# Mutating a minibinder against arsenate reductase

The target was arsenate reductase from Bacteroidota.

Target sequence: MKVYGITNCNTVKKALDWFKANHVAYEFHDFKKSGISESKLAEWSKKAGYEKLMNKQGLTWKGLEPAVKESITNEKAAFNLLQEKTSIIKRPVIEDGDFLFFGFDEAVYAKHFAKG

Starting binder sequence: GFSEIVRTLLPVFEEFRENLRSGRVKDPYAYFYRKIQEAVRELVRKYGDRELILRDGRVFVREVRGGLSPDDADDLMILISEVLAQ

Backbone model:
Amino acid sequence: MKVYGITNCNTVKKALDWFKANHVAYEFHDFKKSGISESKLAEWSKKAGYEKLMNKQGLTWKGLEPAVKESITNEKAAFNLLQEKTSIIKRPVIEDGDFLFFGFDEAVYAKHFAKG
Amino acid sequence: GFSEIVRTLLPVFEEFRENLRSGRVKDPYAYFYRKIQEAVRELVRKYGDRELILRDGRVFVREVRGGLSPDDADDLMILISEVLAQ
């Protein structure tokens, strides 16, 4: 199972703490150290749609120039932005086989991981 | 008392809140984003201790969190970290 995110993010820390407390093994992918491939973004977008990948509720998105925000009208434009500014990607991303989830939700995690 | 690093960052946040309240600035989030980056870069030049700036950045984010959404606070912490990492 893989967890994608950024260190120094409280929401990511909550997720990792939950996995440790529940004995769920994970490999961590740090967006800031390793970036993210276009192929991985495309894989996620196929499952969830590219808009689902984007955190428009955070300061990084809100701080973009209006013209930049308005230019994000398709998947390719979104991927280019997300690779340049990975902090706009919703985090953490939880990937476990076909299971894909964005963010921290204890009930969702318990449903998938605690049952086995 | 707050440390000198926190005292440097707090006025930038106070200006952001005033810009949100007053409506005089066209894009207060973009302005705040740039001003915080500038302030952290100046702190690195002045103090040179990136770990200290990071620790005090966490204190700053905690102190202003009530004035930010949870997503804004997380992004602010990440922004500070990005500037420190270059």
């Amino acid at each position: 199972m893989k967890v994608y995110g950024i260190t120094n993010c409280n929401t990511v820390k909550k997720a990792l703490d939950w996995f440790k407390a529940n004995h769920v093994a994970y490999e961590f992918h740090d967006f800031k150290k390793s970036g993210i491939s276009e192929s991985k973004l495309a894989e996620w977008s196929k499952k969830a749609g590219y808009e689902k990948l984007m955190n428009k509720q955070g300061l990084t998105w809100k701080g973009l120039e209006p013209a930049v925000k308005e230019s994000i009208t398709n998947e390719k434009a979104a991927f280019n932005l997300l690779q340049e500014k990975t902090s706009i990607i919703k985090r953490p991303v939880i990937e476990d086989g076909d299971f894909l989830f964005f963010g921290f939700d204890e009930a969702v995690y318990a449903k998938h991981f605690a049952k086995g | 008392g707050f440390s000198e690093i926190v005292r440097t960052l707090l006025p930038v946040f106070e200006e952001f809140r005033e810009n949100l309240r007053s409506g005089r600035v066209k894009d207060p989030y973009a302005y705040f984003y740039r001003k915080i980056q500038e302030a952290v870069r100046e702190l690195v030049r002045k103090y040179g201790d990136r770990e200290l700036i990071l620790r005090d950045g966490r204190v700053f984010v905690r102190e202003v969190r009530g004035g930010l959404s949870p997503d804004d606070a997380d992004d602010l912490m990440i922004l500070i970290s990005e500037v420190l990492a270059q």

All structures and outcomes here were predicted by a model, and none was tested experimentally.

## Helix 4 beside the target's Gln57 to Thr60

Step 1 put threonine in place of the binder's Asp71, a helix 4 residue that rested against the target's Gln57. Applied to the starting design, the mutation yielded a far looser predicted binder and was dropped. The model could not place the variant reliably. The loss of charge, or a branched side chain ill suited to a helix, may have been responsible.

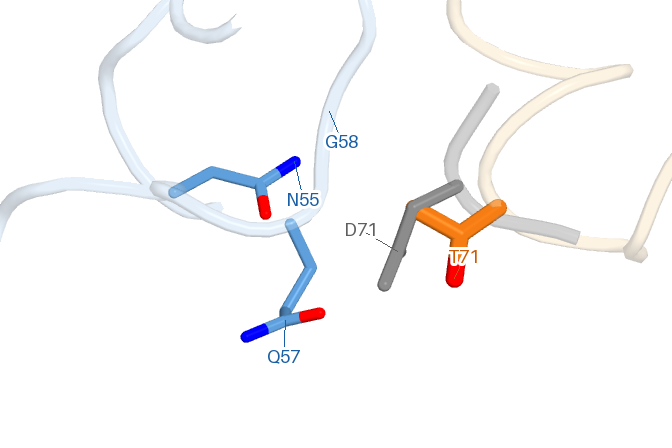
Threonine (orange) in place of the binder's Asp71 (gray), with the target's Asn55, Gln57 and Gly58 in blue. Only one of the repeated predictions is pictured each time, with dashes for its possible hydrogen bonds; the description keeps to bonds found in a majority of the models.

Step 2 put tyrosine in place of the binder's Asp75. This aspartate lay against the target's Gly58 and Leu59, hydrogen-bonded to the backbone of Leu59 and Thr60 and to the Thr60 side chain, and formed a salt bridge with Arg91. The variant was predicted to be a far weaker binder than the starting design, and no dependable complex emerged. A bulky, neutral ring probably could not replace a small carboxylate that both accepted hydrogen bonds and paired with a positive charge.

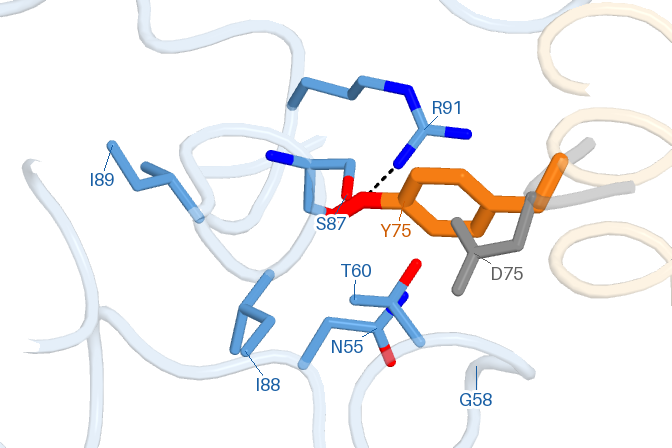
Tyrosine in place of the binder's Asp75, with target residues including Gly58, Thr60 and Arg91.

## Helices 2 and 3, and Ile78 on helix 4

Step 3 put alanine in place of the binder's Tyr29, which leaned from helix 2 onto the target's Lys62. Built into the starting design, the mutation greatly loosened modelled binding and left the binder's placement uncertain. An aromatic ring can cover the hydrocarbon stretch of a lysine, and alanine was probably too small to do so.

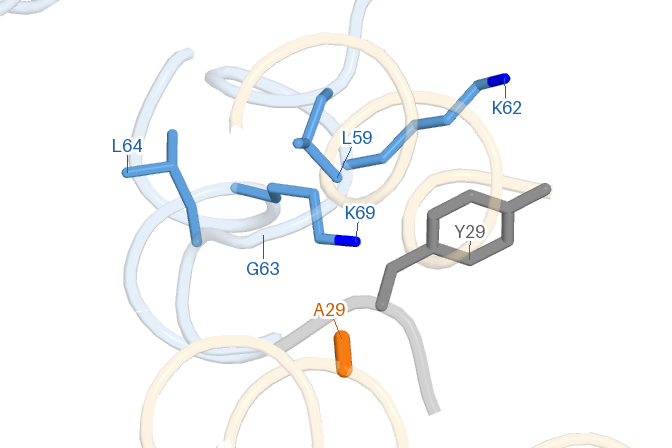
Alanine in place of the binder's Tyr29, overlaid on the earlier design's pose, with the target's Leu59, Lys62 and Gly63.

Step 4 put valine in place of the binder's Leu54, a helix 3 residue that only grazed the target's Asn8. Predicted affinity was lower than for the starting design, and the variant had no reliable position on the target. So faint a contact did not explain the loss, though valine may have disturbed the binder's own packing.

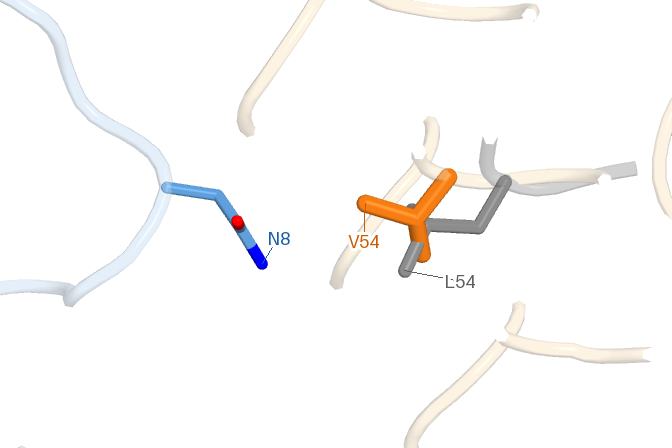
Valine in place of the binder's Leu54, with the target's Asn8.

Step 5 combined alanine in place of the binder's Tyr29 with serine in place of its Ile78. The tyrosine had covered the target's Lys62, while the isoleucine sat against the target's Ile6, Cys9 and Arg91. Per the model, binding fell sharply relative to the starting design, with no settled complex. Serine may have given up a useful hydrophobic contact, but Ala29 alone had already been very costly, so the serine's share was unknown.

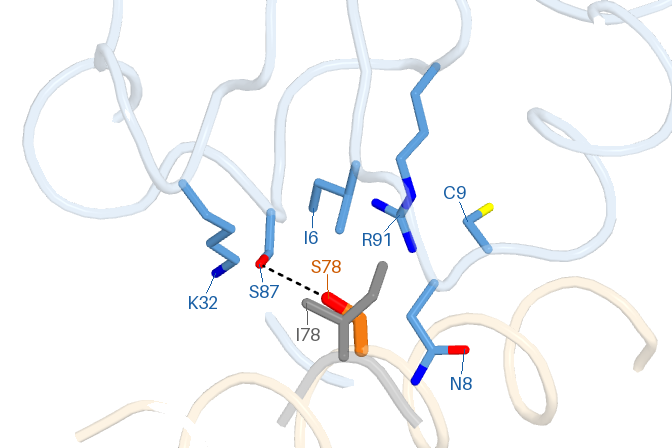
Serine in place of the binder's Ile78, with target residues including Ile6, Cys9 and Arg91.

## Helix 4 around the target's Arg91

Step 6 put glutamate in place of both Asp74 and Ser81 of the binder. Asp74 had touched the target's Cys9 and hydrogen-bonded to Thr11 and the Asn10 backbone, while Ser81 had hydrogen-bonded to the target's Asn8. Per the model, the pair greatly enhanced recognition of the target, and this variant became the best design so far.

Glu74 kept the Cys9 and Asn10 contacts and exchanged the Thr11 bond for a salt bridge with the target's Arg91, plausibly through its longer reach. Glu81 merely brushed Asn8. Elsewhere, the binder's Asp72 settled against the target's Leu59, and its Ile78 against the target's Ser87. The binder's Ala30 lost contact with the target's Gly63, as did its Arg58 and Met77 with the target's Asn8. This step could not assign the gain to either mutation.

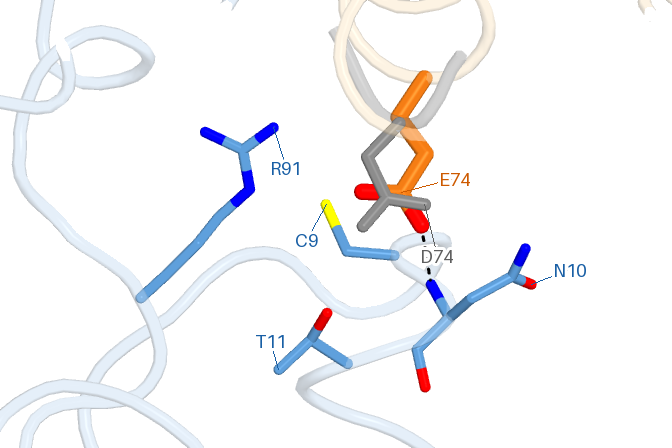
Glutamate in place of the binder's Asp74, with the target's Cys9, Asn10, Thr11 and Arg91.

Step 7 put leucine in place of the binder's Asp75, which still bonded to the target's Leu59, Thr60 and Arg91. Applied to the best design so far, it yielded a much looser binder in the prediction, without a trustworthy pose. Leucine resembles aspartate in shape but has no polar group in its side chain, which suggested that filling the space was not enough.

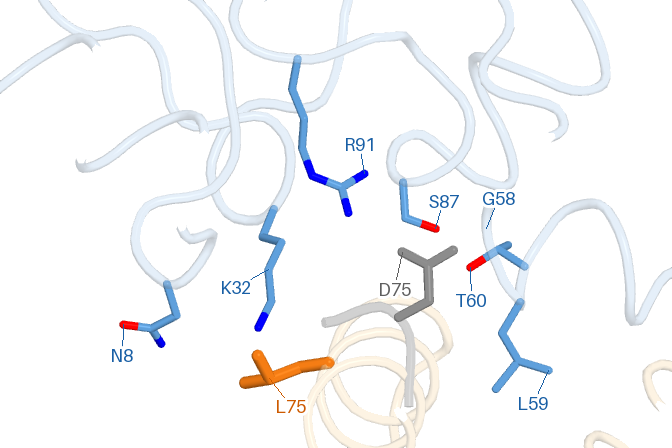
Leucine in place of the binder's Asp75, overlaid on the earlier design's pose, with the target's Leu59, Thr60 and Arg91.

Step 8 put phenylalanine in place of the same Asp75, among the same target partners. This variant was computed to be a much weaker binder than the best design so far, and its placement was unresolved. The nonpolar ring presumably left the target's hydrogen-bond donors and Arg91 without a partner at this spot.

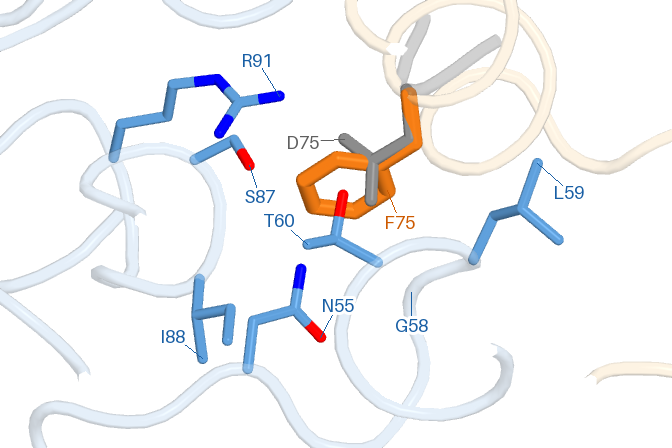
Phenylalanine in place of the binder's Asp75, with target residues including Leu59, Thr60 and Arg91.

Step 9 put tyrosine in place of the binder's Asp71, which now only skimmed the target's Asn55, Gln57, Gly58 and Leu59. Engineered into the best design so far, the mutation severely loosened predicted binding, and no clear binding mode remained. Those light contacts hardly explained the loss. Since threonine had also fared badly, the position may have needed a compact acid.

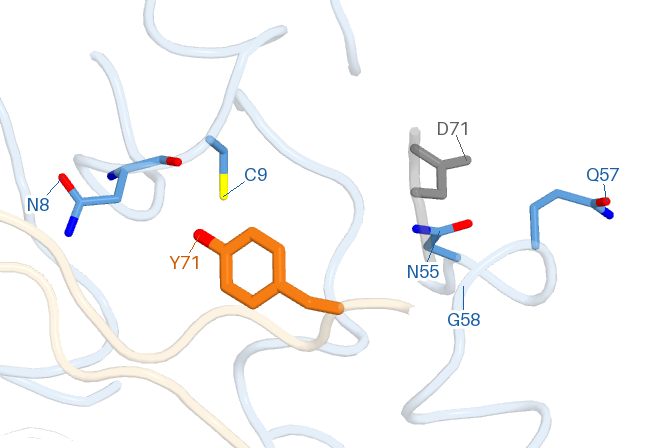
Tyrosine in place of the binder's Asp71, overlaid on the earlier design's pose, with the target's Asn55, Gln57 and Gly58.

## The loop at position 27, with helices 2 and 4

Step 10 put glutamate in place of the binder's Asp27, a loop residue that formed a salt bridge with the target's Lys69. Predicted affinity was higher than for the best design so far, and the mutation was carried forward. Glu27 lay against the target's Pro66 and no longer made the salt bridge. Its extra methylene may have suited the proline ring, although that exchange did not clearly account for the gain.

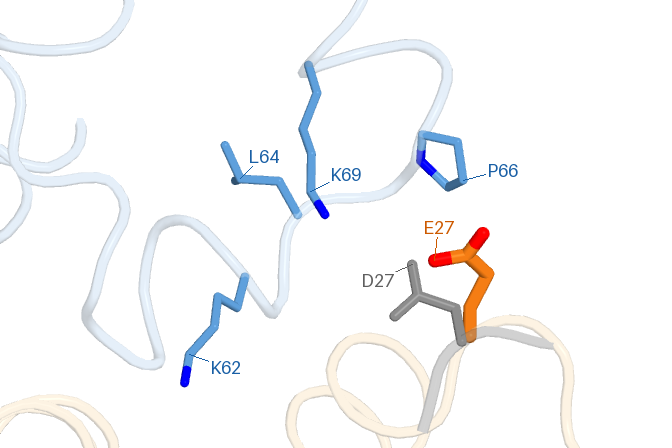
Glutamate in place of the binder's Asp27, with the target's Lys62, Leu64, Pro66 and Lys69.

Step 11 paired serine in place of the binder's Tyr33 with valine in place of its Asp75. Tyr33, on helix 2, had rested on the target's Leu59 and Gly63, and Asp75 had held its bonds to the target's Leu59, Thr60 and Arg91. Modelled binding moved steeply downward from the best design so far, and the complex became uncertain. Aromatic packing and a polar anchor were removed together, so their costs could not be separated.

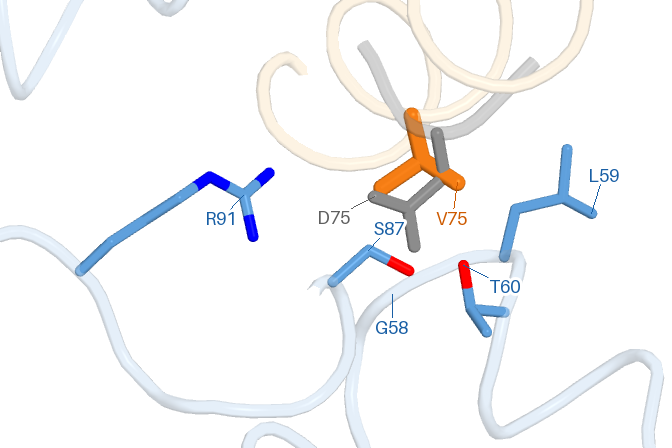
Valine in place of the binder's Asp75, with target residues including Leu59, Thr60 and Arg91.

Step 12 put aspartate back in place of the binder's Glu74, which contacted the target's Cys9, Asn10 backbone and Arg91. Per the model, this probably left recognition about the same, and the best design so far kept Glu74. Asp74 retained the Cys9 and Asn10 contacts without the Arg91 salt bridge, so that bridge appeared dispensable. This hinted that Glu81 had contributed to the gain in step 6, though it was never introduced alone.

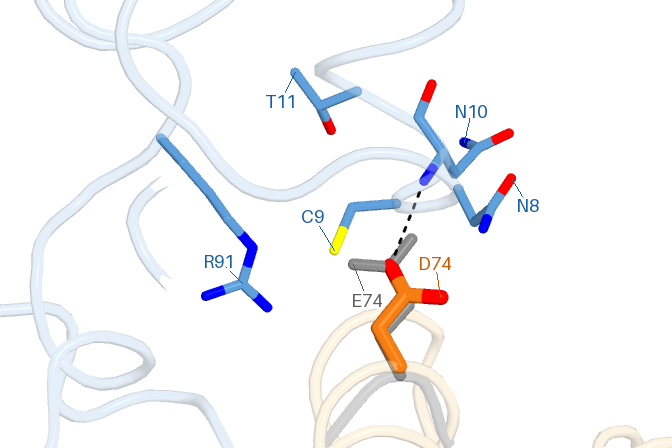
Aspartate in place of the binder's Glu74, with target residues including Cys9, Asn10 and Arg91.

Step 13 put leucine in place of the binder's Asp75, this time with Glu27 present. The aspartate had nestled against the target's Gly58 to Thr60, with its hydrogen bonds and Arg91 salt bridge intact. The mutation yielded a far looser predicted binder than the best design so far, with no credible docking. The altered loop evidently could not make up for the missing carboxylate.

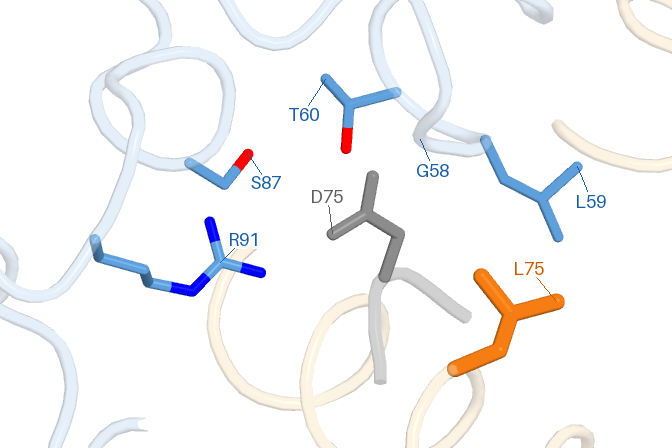
Leucine in place of the binder's Asp75, with the target's Gly58, Leu59, Thr60, Ser87 and Arg91.

Step 14 put glutamate in place of the binder's Tyr33, whose ring covered the target's Leu59 and Gly63. The variant was predicted to bind far more weakly than the best design so far and could not be positioned with confidence. A leucine and a glycine offer a largely nonpolar surface, which likely suited a flat ring better than a charged group that prefers water.

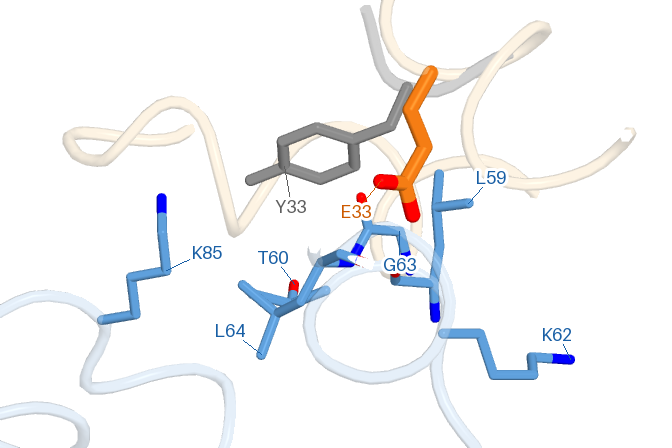
Glutamate in place of the binder's Tyr33, overlaid on the earlier design's pose, with the target's Leu59, Thr60 and Gly63.

Step 15 combined lysine in place of the binder's Glu27 with aspartate in place of its Glu74. Glu27 had touched the target's Pro66, and Glu74 the target's Cys9, Asn10 and Arg91. Built into the best design so far, the mutations greatly loosened computed binding, leaving no reliable pose. Because Asp74 alone had made little difference, Lys27 was the likelier cause, perhaps through repulsion from the target's nearby Lys62 and Lys69.

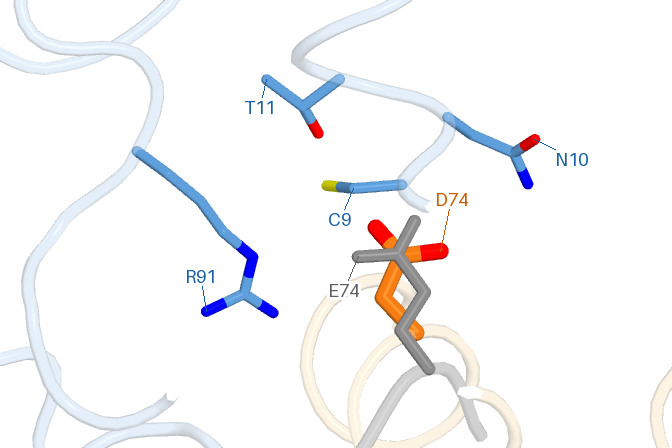
Aspartate in place of the binder's Glu74, with the target's Cys9, Asn10, Thr11 and Arg91.

## Helices 2 and 3 outside the contact surface

Step 16 put glutamate in place of the binder's Lys35, a helix 2 residue with no lasting contact with the target. Predicted affinity was far lower than for the best design so far. Glu35 made no consistent contact either, so the interface offered no explanation. Reversing the charge might have unsettled the binder's own fold.

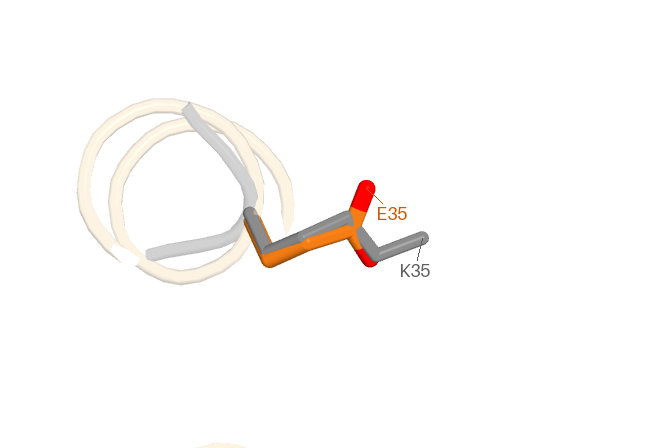
Glutamate in place of the binder's Lys35, with no target residue near enough to draw.

Step 17 put glutamate in place of the binder's Val59, on helix 3, which also had no persistent target contact. Per the model, binding moved upward from the best design so far, and the mutation was kept. Glu59 gained no stable partner on the target, so the contacts did not explain this result. An indirect effect was possible, since glutamate generally favors a helix more than valine does.

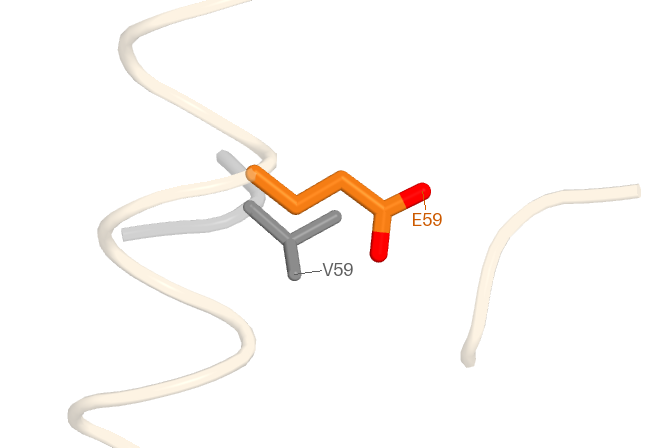
Glutamate in place of the binder's Val59, with no target residue near enough to draw.

## The whole interface

The best design overall carried glutamate in place of Asp27, Val59, Asp74 and Ser81. It was predicted to bind far better than the starting design, and its interface was modelled with confidence.

Final binder sequence: GFSEIVRTLLPVFEEFRENLRSGRVKEPYAYFYRKIQEAVRELVRKYGDRELILRDGREFVREVRGGLSPDDAEDLMILIEEVLAQ

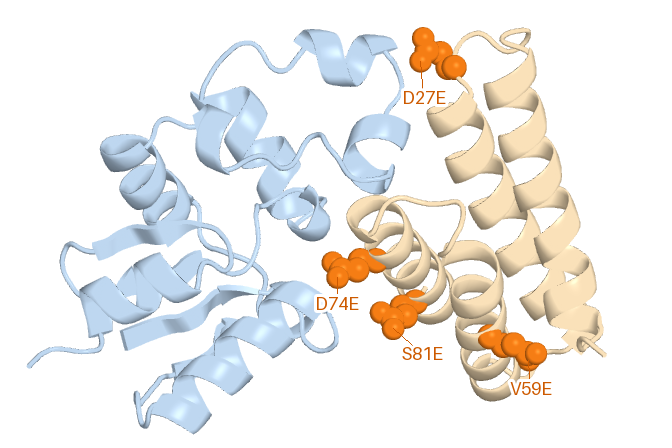
The final complex, with the target in pale blue, the binder in pale orange and the side chains that differ from the start as orange spheres.

The predictions most consistently favored aspartate at binder position 75, where it bonded to the target's Leu59 backbone, Thr60 and Arg91. They also favored aspartate at 71, beside the target's Gln57, and tyrosines at 29 and 33, covering the target's Lys62, Leu59 and Gly63. Either acid served at 74, while glutamate was preferred at 27. Glutamate also helped at 59, and possibly at 81, for reasons the contacts did not reveal.

The binder's Phe32, Asp72 and Leu76 surrounded the target's Leu59, and its Ile78 met the target's Ile6 and Ser87. Its Arg34 and Asp72 formed salt bridges with the target's Glu65 and Lys62, respectively. None of these was mutated alone, so their importance was inferred only from the modelled structure.

The predictions argued against hydrophobic or aromatic residues at binder position 75, threonine or tyrosine at 71, alanine at 29, glutamate at 33 and probably lysine at 27. They also favored keeping Leu54 and Lys35, a reminder that residues with little or no target contact were not necessarily free to change.